The starting design is a 94-residue helical minibinder aimed at the protein component of ribonuclease P from Prosthecochloris. All the structures and binding effects described here come from computation, and none has been measured.

Target sequence: MNQVIRNTLGKNEILRGRKQIAGLFASGKSFRRGILRILYTSVNRRDDDTLQDAAQVLFVVSKRAVPRATRRNRIRRLMREAYRHEKSSAVACARSLARKSGKSLCMALIYTGRTGSALSVDMLRKEINGLLEDVIRNLDAENDQDCRNAESP

Starting binder: SEEEEAKLAKEKREKVKKEIAKLLKQGKPKEAFEKGEKYVKTLNLNKNEKEMAKEFRGRIENLIEEYENTKDKEEKKDILKFMIEVYFAMIDIL

The two are predicted to dock like this:
Amino acid sequence: MNQVIRNTLGKNEILRGRKQIAGLFASGKSFRRGILRILYTSVNRRDDDTLQDAAQVLFVVSKRAVPRATRRNRIRRLMREAYRHEKSSAVACARSLARKSGKSLCMALIYTGRTGSALSVDMLRKEINGLLEDVIRNLDAENDQDCRNAESP
Amino acid sequence: SEEEEAKLAKEKREKVKKEIAKLLKQGKPKEAFEKGEKYVKTLNLNKNEKEMAKEFRGRIENLIEEYENTKDKEEKKDILKFMIEVYFAMIDIL
């Protein structure tokens, strides 16, 4: 009965909007740790966007960094798995932001390592955890709020 | 025809992507910037697209400054790789 549903990454959590993705690369704020970079921004939610989760993410592994498609897919799967395990605080922060200000959190996790880099879910989890903590801290400062708590101090 | 115009626009996007990526891989970000500016000038952009193009330009200018101020070769490479992704995102949306 007790399923690990919280580790599932639903379709409404995947960032797919072309303009939102372009906006991330154009002006999203950035942090880098190890072999990952994160871009993030907060955007106003439209009424018709309520079907999308308050936090949306995409996983980027470029053909130029990793030429083989099967290897790119494997790296994306590892990044997705790592994010699933680490996302809870960022998702909670994003949901608080959505309730208080009507904004959604959009993120891109970008692989910056080389083709031959040794990878494990555990290593990626540590880097993703750090990056998500950086995002939460910056969101709090930008909005003069504590996104981890429902109420601003 | 609409189909031929779409095909030519796609070929134009792929050509400029290849040229910019080549220049960036050669460590020539200012030359890539000039190529990107010329490409954007060929586009018929609406108000929102002009504003987005302006944001992309600013991001790229900041990355060029960062590249020139960074001494570490691995960090310089990372900046160039990210510039490629920024240019590709720009070219795909505009």
């Amino acid at each position: 009965m007790n399923q690990v549903i919280r580790n599932t990454l639903g379709k409404n959590e995947i960032l797919r909007g072309r303009k939102q993705i372009a906006g991330l690369f154009a002006s999203g704020k950035s942090f880098r740790r190890g072999i990952l970079r994160i871009l993030y921004t907060s955007v106003n939610r439209r009424d018709d966007d309520t079907l999308q989760d308050a936090a949306q993410v995409l996983f980027v592994v470029s053909k130029r960094a990793v030429p083989r498609a099967t290897r790119r897919n494997r790296i994306r799967r590892l990044m997705r798995e790592a994010y699933r395990h680490e996302k809870s605080s960022a998702v909670a922060c994003a949901r608080s932001l959505a309730r208080k200000s009507g904004k959604s959190l959009c993120m891109a996790l970008i692989y910056t390592g080389r083709t031959g880099s040794a990878l494990s879910v555990d290593m990626l989890r540590k880097e993703i955890n750090g990056l998500l903590e950086d995002v939460i801290r910056n969101l709090d400062a930008e909005n003069d709020q504590d996104c981890r708590n429902a109420e601003s101090p | 025809s609409e189909e031929e115009e779409a095909k030519l626009a796609k070929e134009k996007r792929e050509k400029v992507k290849k040229e910019i990526a080549k220049l960036l891989k050669q460590g020539k970000p200012k030359e890539a910037f000039e190529k990107g500016e010329k490409y954007v000038k060929t586009l018929n952009l609406n108000k929102n697209e002009k504003e987005m193009a302006k944001e992309f330009r600013g991001r790229i200018e900041n990355l060029i400054e960062e590249y020139e101020n960074t001494k570490d070769k691995e960090e310089k490479k990372d900046i160039l790789k990210f510039m490629i992704e920024v240019y590709f995102a720009m070219i795909d949306i505009l």

The binder lays its third and fourth helices across a target helix and the neighboring strands and loops. From helix 3, F56 rests on the target's A22, F25 and A26, while R59 hydrogen-bonds to the backbone of target F25 and G28. From helix 4, F82 lies against the target's F25, R37 and L39, and D78 and E85 form salt bridges with target R32 and R64, respectively. Substitutions always refer to the binder, and each mutant is compared with the reference, the best design up to that point.

What happens with F82Y? It is predicted to diminish binding sharply. Tyrosine adds only a hydroxyl to the ring that sits against target F25, R37 and L39, yet the mutant has no reliable placement on the target. Perhaps this largely greasy site has neither room nor a partner for the polar group.

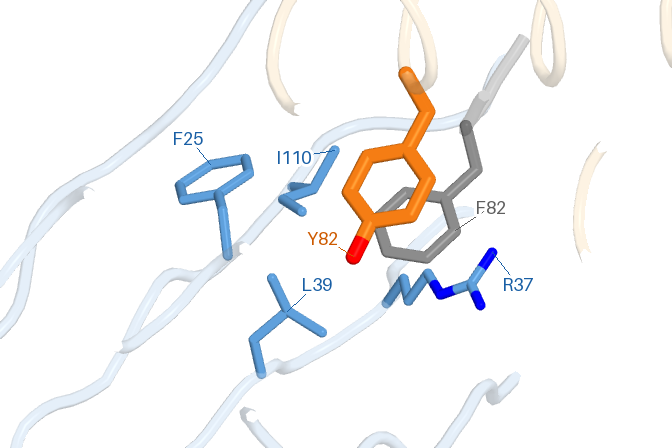
F82Y beside target F25, R37, L39 and I110, with the old side chain in gray, the new one in orange and target residues in blue. The close-ups each come from a single predicted structure, whose polar contacts are dashed; the text follows the consensus of the predictions, so the two can differ.

How does F56K + E85F fare? The calculation strongly disfavors it, and the binding arrangement becomes uncertain. Lysine puts a charge where F56 covered target A22, F25 and A26, while phenylalanine cannot reproduce E85's hydrogen bond to target S62 or its salt bridge with R64. Either could be responsible.

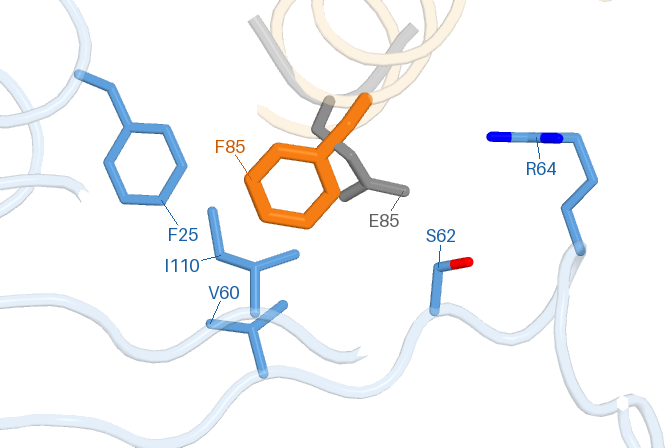
E85F with target F25, V60, S62, R64 and I110.

What about F82Y + E85R? The predicted effect is strongly negative, again without a dependable model of the complex. Arginine brings positive charge toward target R64, but F82Y did comparable harm alone, so we learn little about position 85.

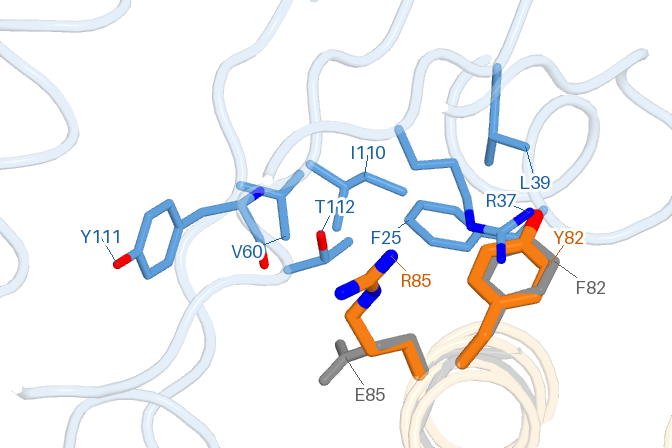
F82Y + E85R laid onto the earlier design's pose, near target F25, R37, L39, V60, I110 and T112.

Does K25M + D92N make a difference? It is predicted to boost binding and becomes the reference. The binder's K25, on helix 1, only grazed target R64, and methionine makes no consistent contact here. On helix 4, N92 keeps the backbone hydrogen bond that D92 had with target R18. The contacts do not explain the gain, though removing a positive charge near an arginine might contribute.

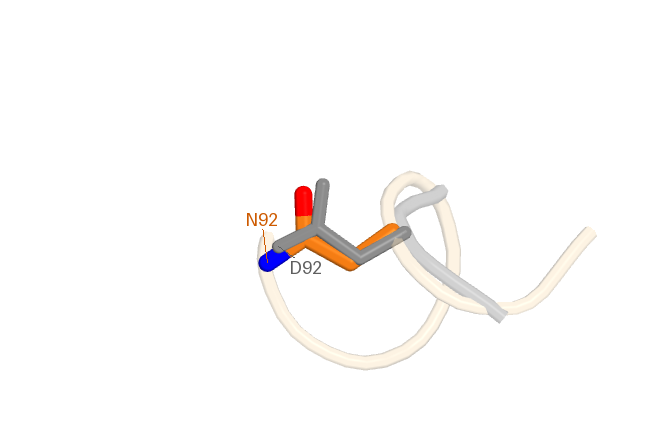
D92N, with no target residue close enough to be drawn.

What does E55W + D78N do? This pair is predicted to be very damaging. Position 55, on helix 3, only skims target A26 with either side chain. Neutral N78, however, gives up the aspartate's salt bridge and packing with target R32. The lost charge pairing is a plausible cause, although the bulky tryptophan may share the blame.

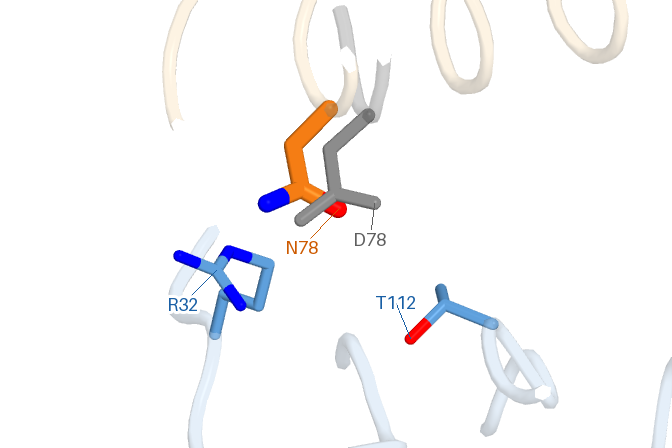
D78N with target R32 and T112.

How is R59K + I93S received? It is predicted to be tolerated, and the reference stays. Lysine keeps the hydrogen bond to the target's G28 backbone but drops those to L24 and F25. Serine gives up I93's packing on target R18 and A22. Elsewhere, binder M52 gains contact with target G23, and binder E85 loses its bond to S62. Apparently the interface can absorb these losses.

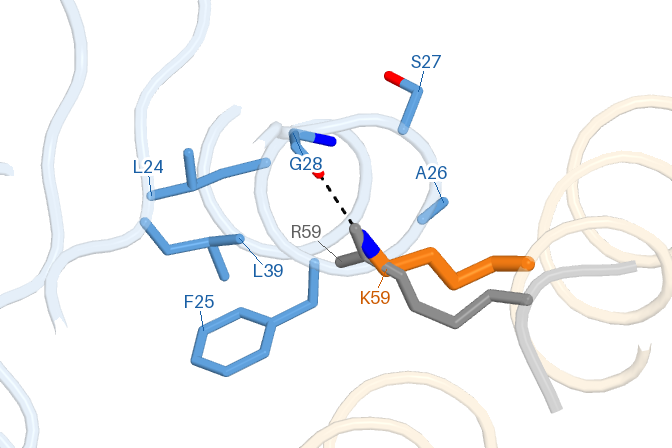
R59K along target L24 to G28, with L39 nearby.

And E55Q + F82M? Predicted binding falls steeply, and the binder finds no convincing position. E55 was only marginally in contact, so suspicion falls on F82, whose flat ring lay against target R37 and L39. Flexible methionine may fill that space poorly, but the pair cannot establish this.

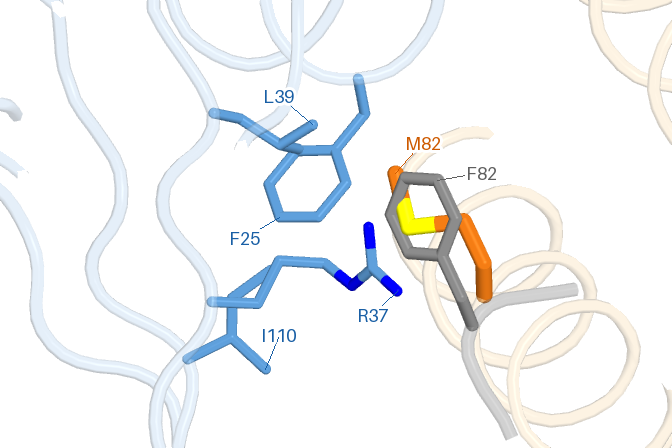
F82M with target F25, R37, L39 and I110.

Where does E55K + K81I lead? The calculation favors it, and both substitutions join the reference. K55 stays at the fringe near target A26 and S27. On helix 4, isoleucine settles against target T112, which lysine had only brushed. Binder D78 now also packs against and hydrogen-bonds to T112, and F82 reaches target I110. A nonpolar side chain at 81 may let the helix sit closer to this arginine-rich surface, though E55K could contribute too.

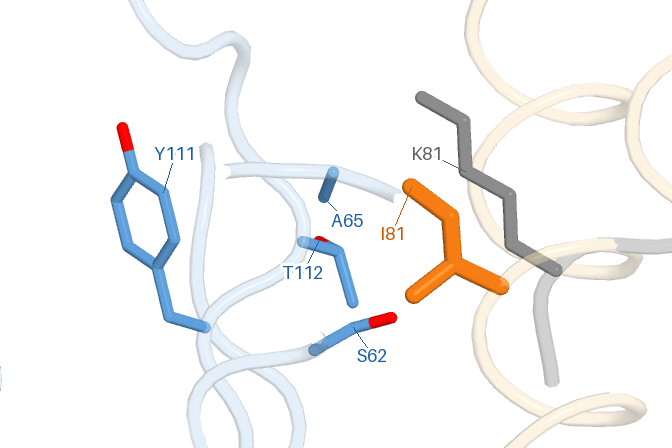
K81I with target S62, A65, Y111 and T112.

What comes of R59L + V86Y? The pair is predicted to diminish binding greatly, leaving no trustworthy arrangement. Leucine's side chain cannot donate R59's hydrogen bonds to the backbone of target F25 and G28. Tyrosine, meanwhile, adds considerable bulk on helix 4, where valine just reached target F25. Lost bonds and crowding are both possible causes.

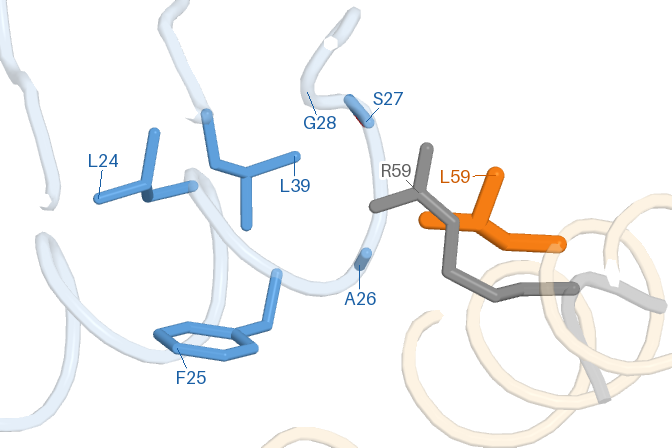
R59L near target L24 to G28 and L39.

Does A21I + E75L change anything? The predicted effect is neutral, so neither is kept. Isoleucine on helix 1 leans on target R64 as alanine did. Leucine on helix 4 trades E75's salt bridge with target R32 for packing against the same residue, which suggests that this particular charge pair is dispensable.

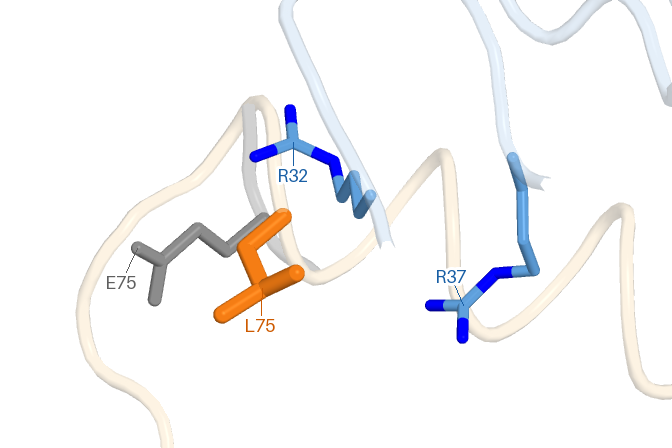
E75L with target R32 and R37.

How does F82W compare? It is heavily disfavored by the calculation. Tryptophan keeps the contacts with target R37, L39 and I110 and adds F25. But binder D78 loses its salt bridge with target R37 and its hydrogen bond to T112, picking up a salt bridge with R114, and binder A21 leaves target R64. The larger ring seems to shift the binder out of its seat.

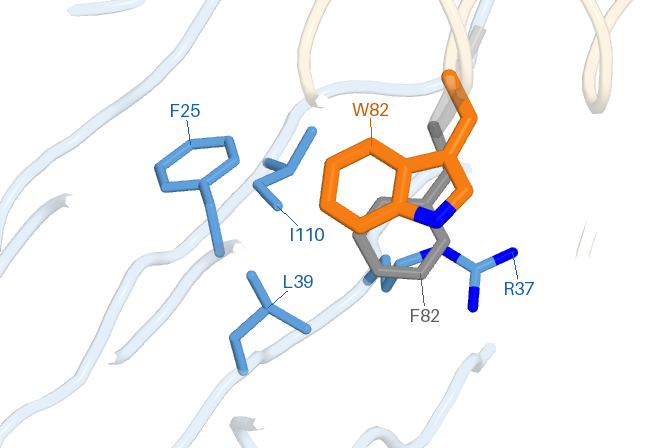
F82W among target F25, R37, L39 and I110.

What is the effect of R59K + E85Y? It is predicted to be damaging. Lysine again holds the target's G28 backbone but not that of F25. Tyrosine keeps E85's packing on target F25, V60 and S62, adds I110 and hydrogen-bonds to the S62 backbone, while binder I84 loses contact with target R64. Since R59K was tolerated in another pairing, the rigid ring is the likelier culprit.

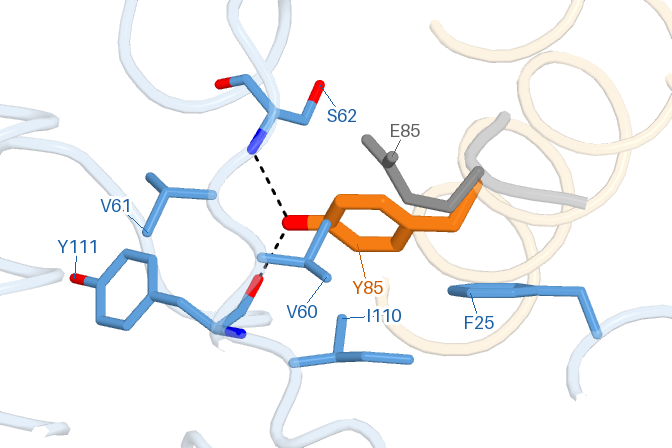
E85Y with target F25, V60, S62, I110 and Y111.

What about V86Y + I93L? The predicted effect is negative and large. Tyrosine presses on target F25 and L39, while leucine keeps target A22 but loses R18. Binder E66 gains a salt bridge with target R37, but D78 parts from target R32 and R59 loses its bond to the F25 backbone. Both mutants containing V86Y fare badly, which hints that the ring wedges the surfaces apart, though it is never tested alone.

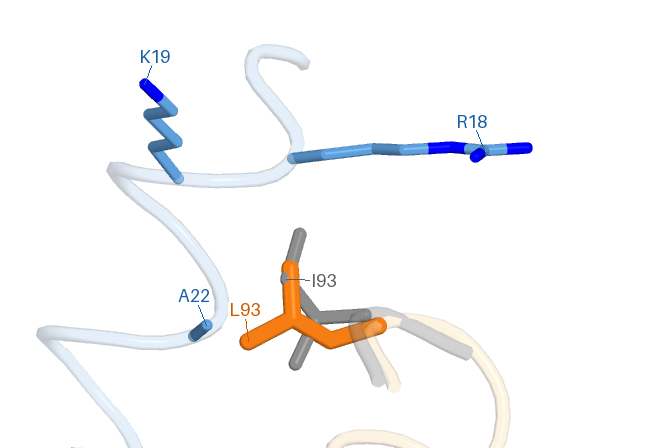
I93L with target R18, K19 and A22.

How does D78F + I81F turn out? The calculation disfavors it. F78 still touches target T112 but forfeits the hydrogen bond to it and the salt bridges with R32 and R37. F81 moves from target T112 to R64 and A65. The new packing probably cannot repay the loss of those polar links.

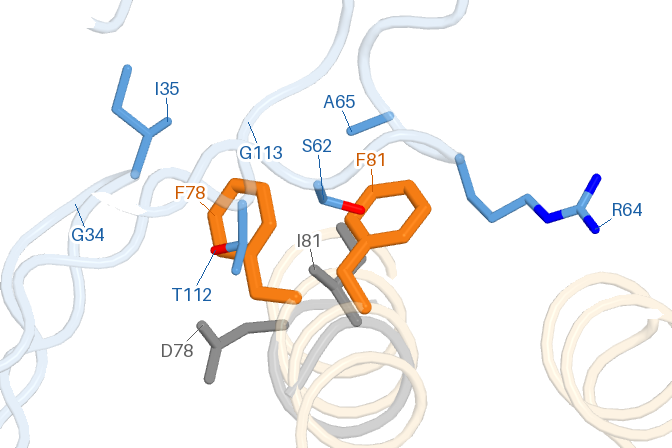
D78F + I81F near target I35, S62, R64, A65 and T112.

And R59W + D78H? This mutant is predicted to be severely damaging. Tryptophan lies against target F25, G28 and L39 without arginine's hydrogen bonds to the backbone. Histidine packs on target I35 and T112 without aspartate's salt bridges. Binder E66 pairs with target R37, but F56 slips off target A22 and E85 off F25. With both polar sites altered together, their shares cannot be separated.

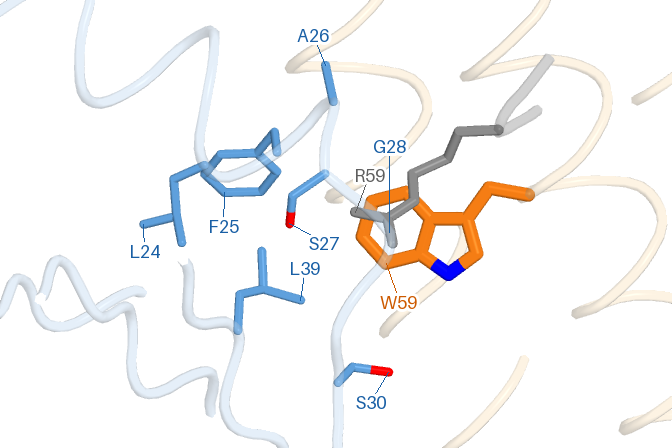
R59W with target L24 to G28, S30 and L39.

What does K77Y do? It is predicted to be advantageous and is carried into the reference. On helix 4, lysine held its positive charge close to target R114, whereas tyrosine packs against both R114 and T112. The gain belongs to this single substitution, and it probably comes from replacing repulsion with a ring well suited to lying along an arginine.

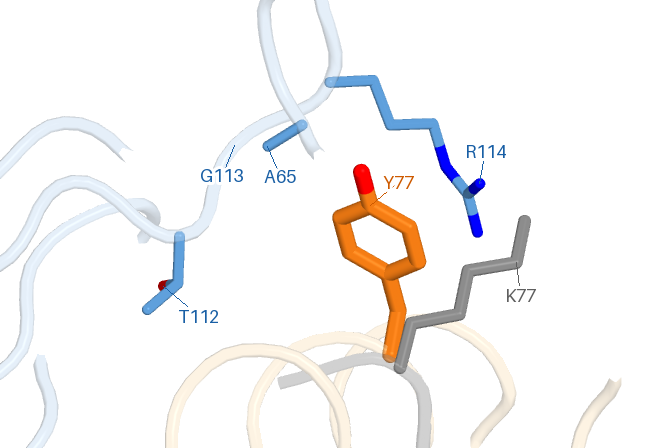
K77Y with target A65, T112, G113 and R114.

How does R59S + K73I fare? It is predicted to diminish binding. Serine hydrogen-bonds to the backbone of target A26 but seems too short to reach F25 and G28 as arginine did. Position 73, on helix 4, remains only loosely in touch with target R114, and binder F82 adds a contact with target S30. The shortened side chain at 59 is the more likely cause.

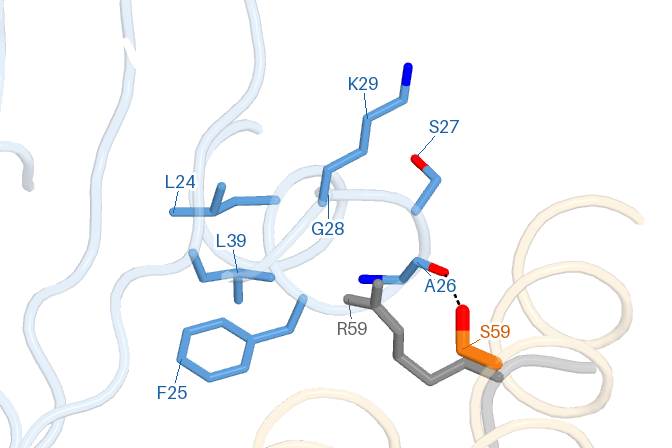
R59S near target L24 to K29 and L39.

What happens with E85K? Predicted binding is essentially unchanged, and the reference stands. Lysine loses the hydrogen bond to target S62 but retains the packing on F25, V60 and S62. The salt bridge with target R64 was already absent from the reference. Here a long, flexible side chain appears to matter more than its charge.

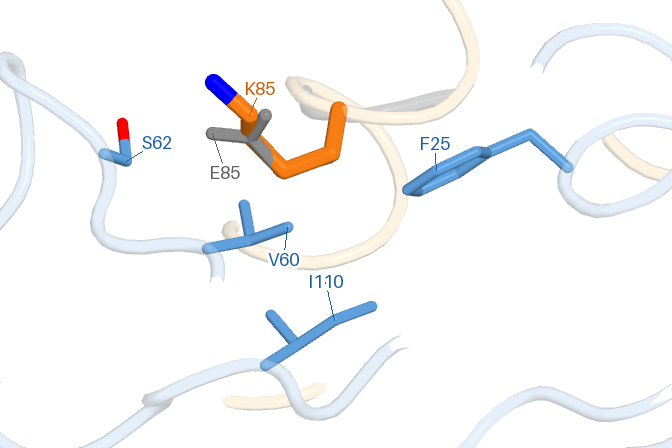
E85K with target F25, V60, S62 and I110.

The best design overall carries K25M + E55K + K77Y + K81I + D92N. It is predicted to bind far better than the starting design, with a confidently modelled interface in which binder M25 now rests on target R64 and binder E74 forms a salt bridge with target R114.

Final binder: SEEEEAKLAKEKREKVKKEIAKLLMQGKPKEAFEKGEKYVKTLNLNKNEKEMAKKFRGRIENLIEEYENTKDKEEKYDILIFMIEVYFAMINIL

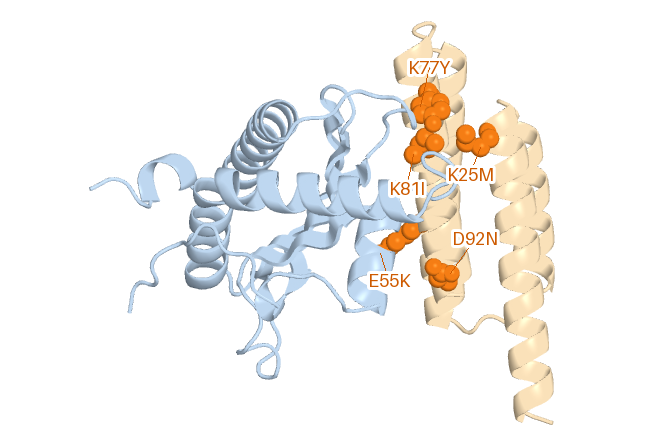
The whole final complex, with the target in pale blue, the binder in pale orange and the side chains that differ from the start as orange spheres.

The predictions favor a binder that covers the target's hydrophobic patch with closely fitting side chains. Phenylalanine suits position 82, against target R37, L39 and I110, and both tyrosine and tryptophan should be avoided there. Binder F56 and A89 complete the cover over target F25. Position 85 accepts flexible glutamate or lysine, while mutants with rings at 85 or 86 all score poorly in the calculation, although always alongside another substitution.

Around that patch, the predictions favor keeping the polar anchors: aspartate at 78 for target R32, R37 and T112, and a long hydrogen-bond donor at 59, arginine or possibly lysine, for the target backbone around G28. They also favor uncharged packing in place of lysine near target T112 and R114, most clearly with tyrosine at 77 and probably with isoleucine at 81. Extra contacts that come at the expense of these anchors tend to lower predicted binding.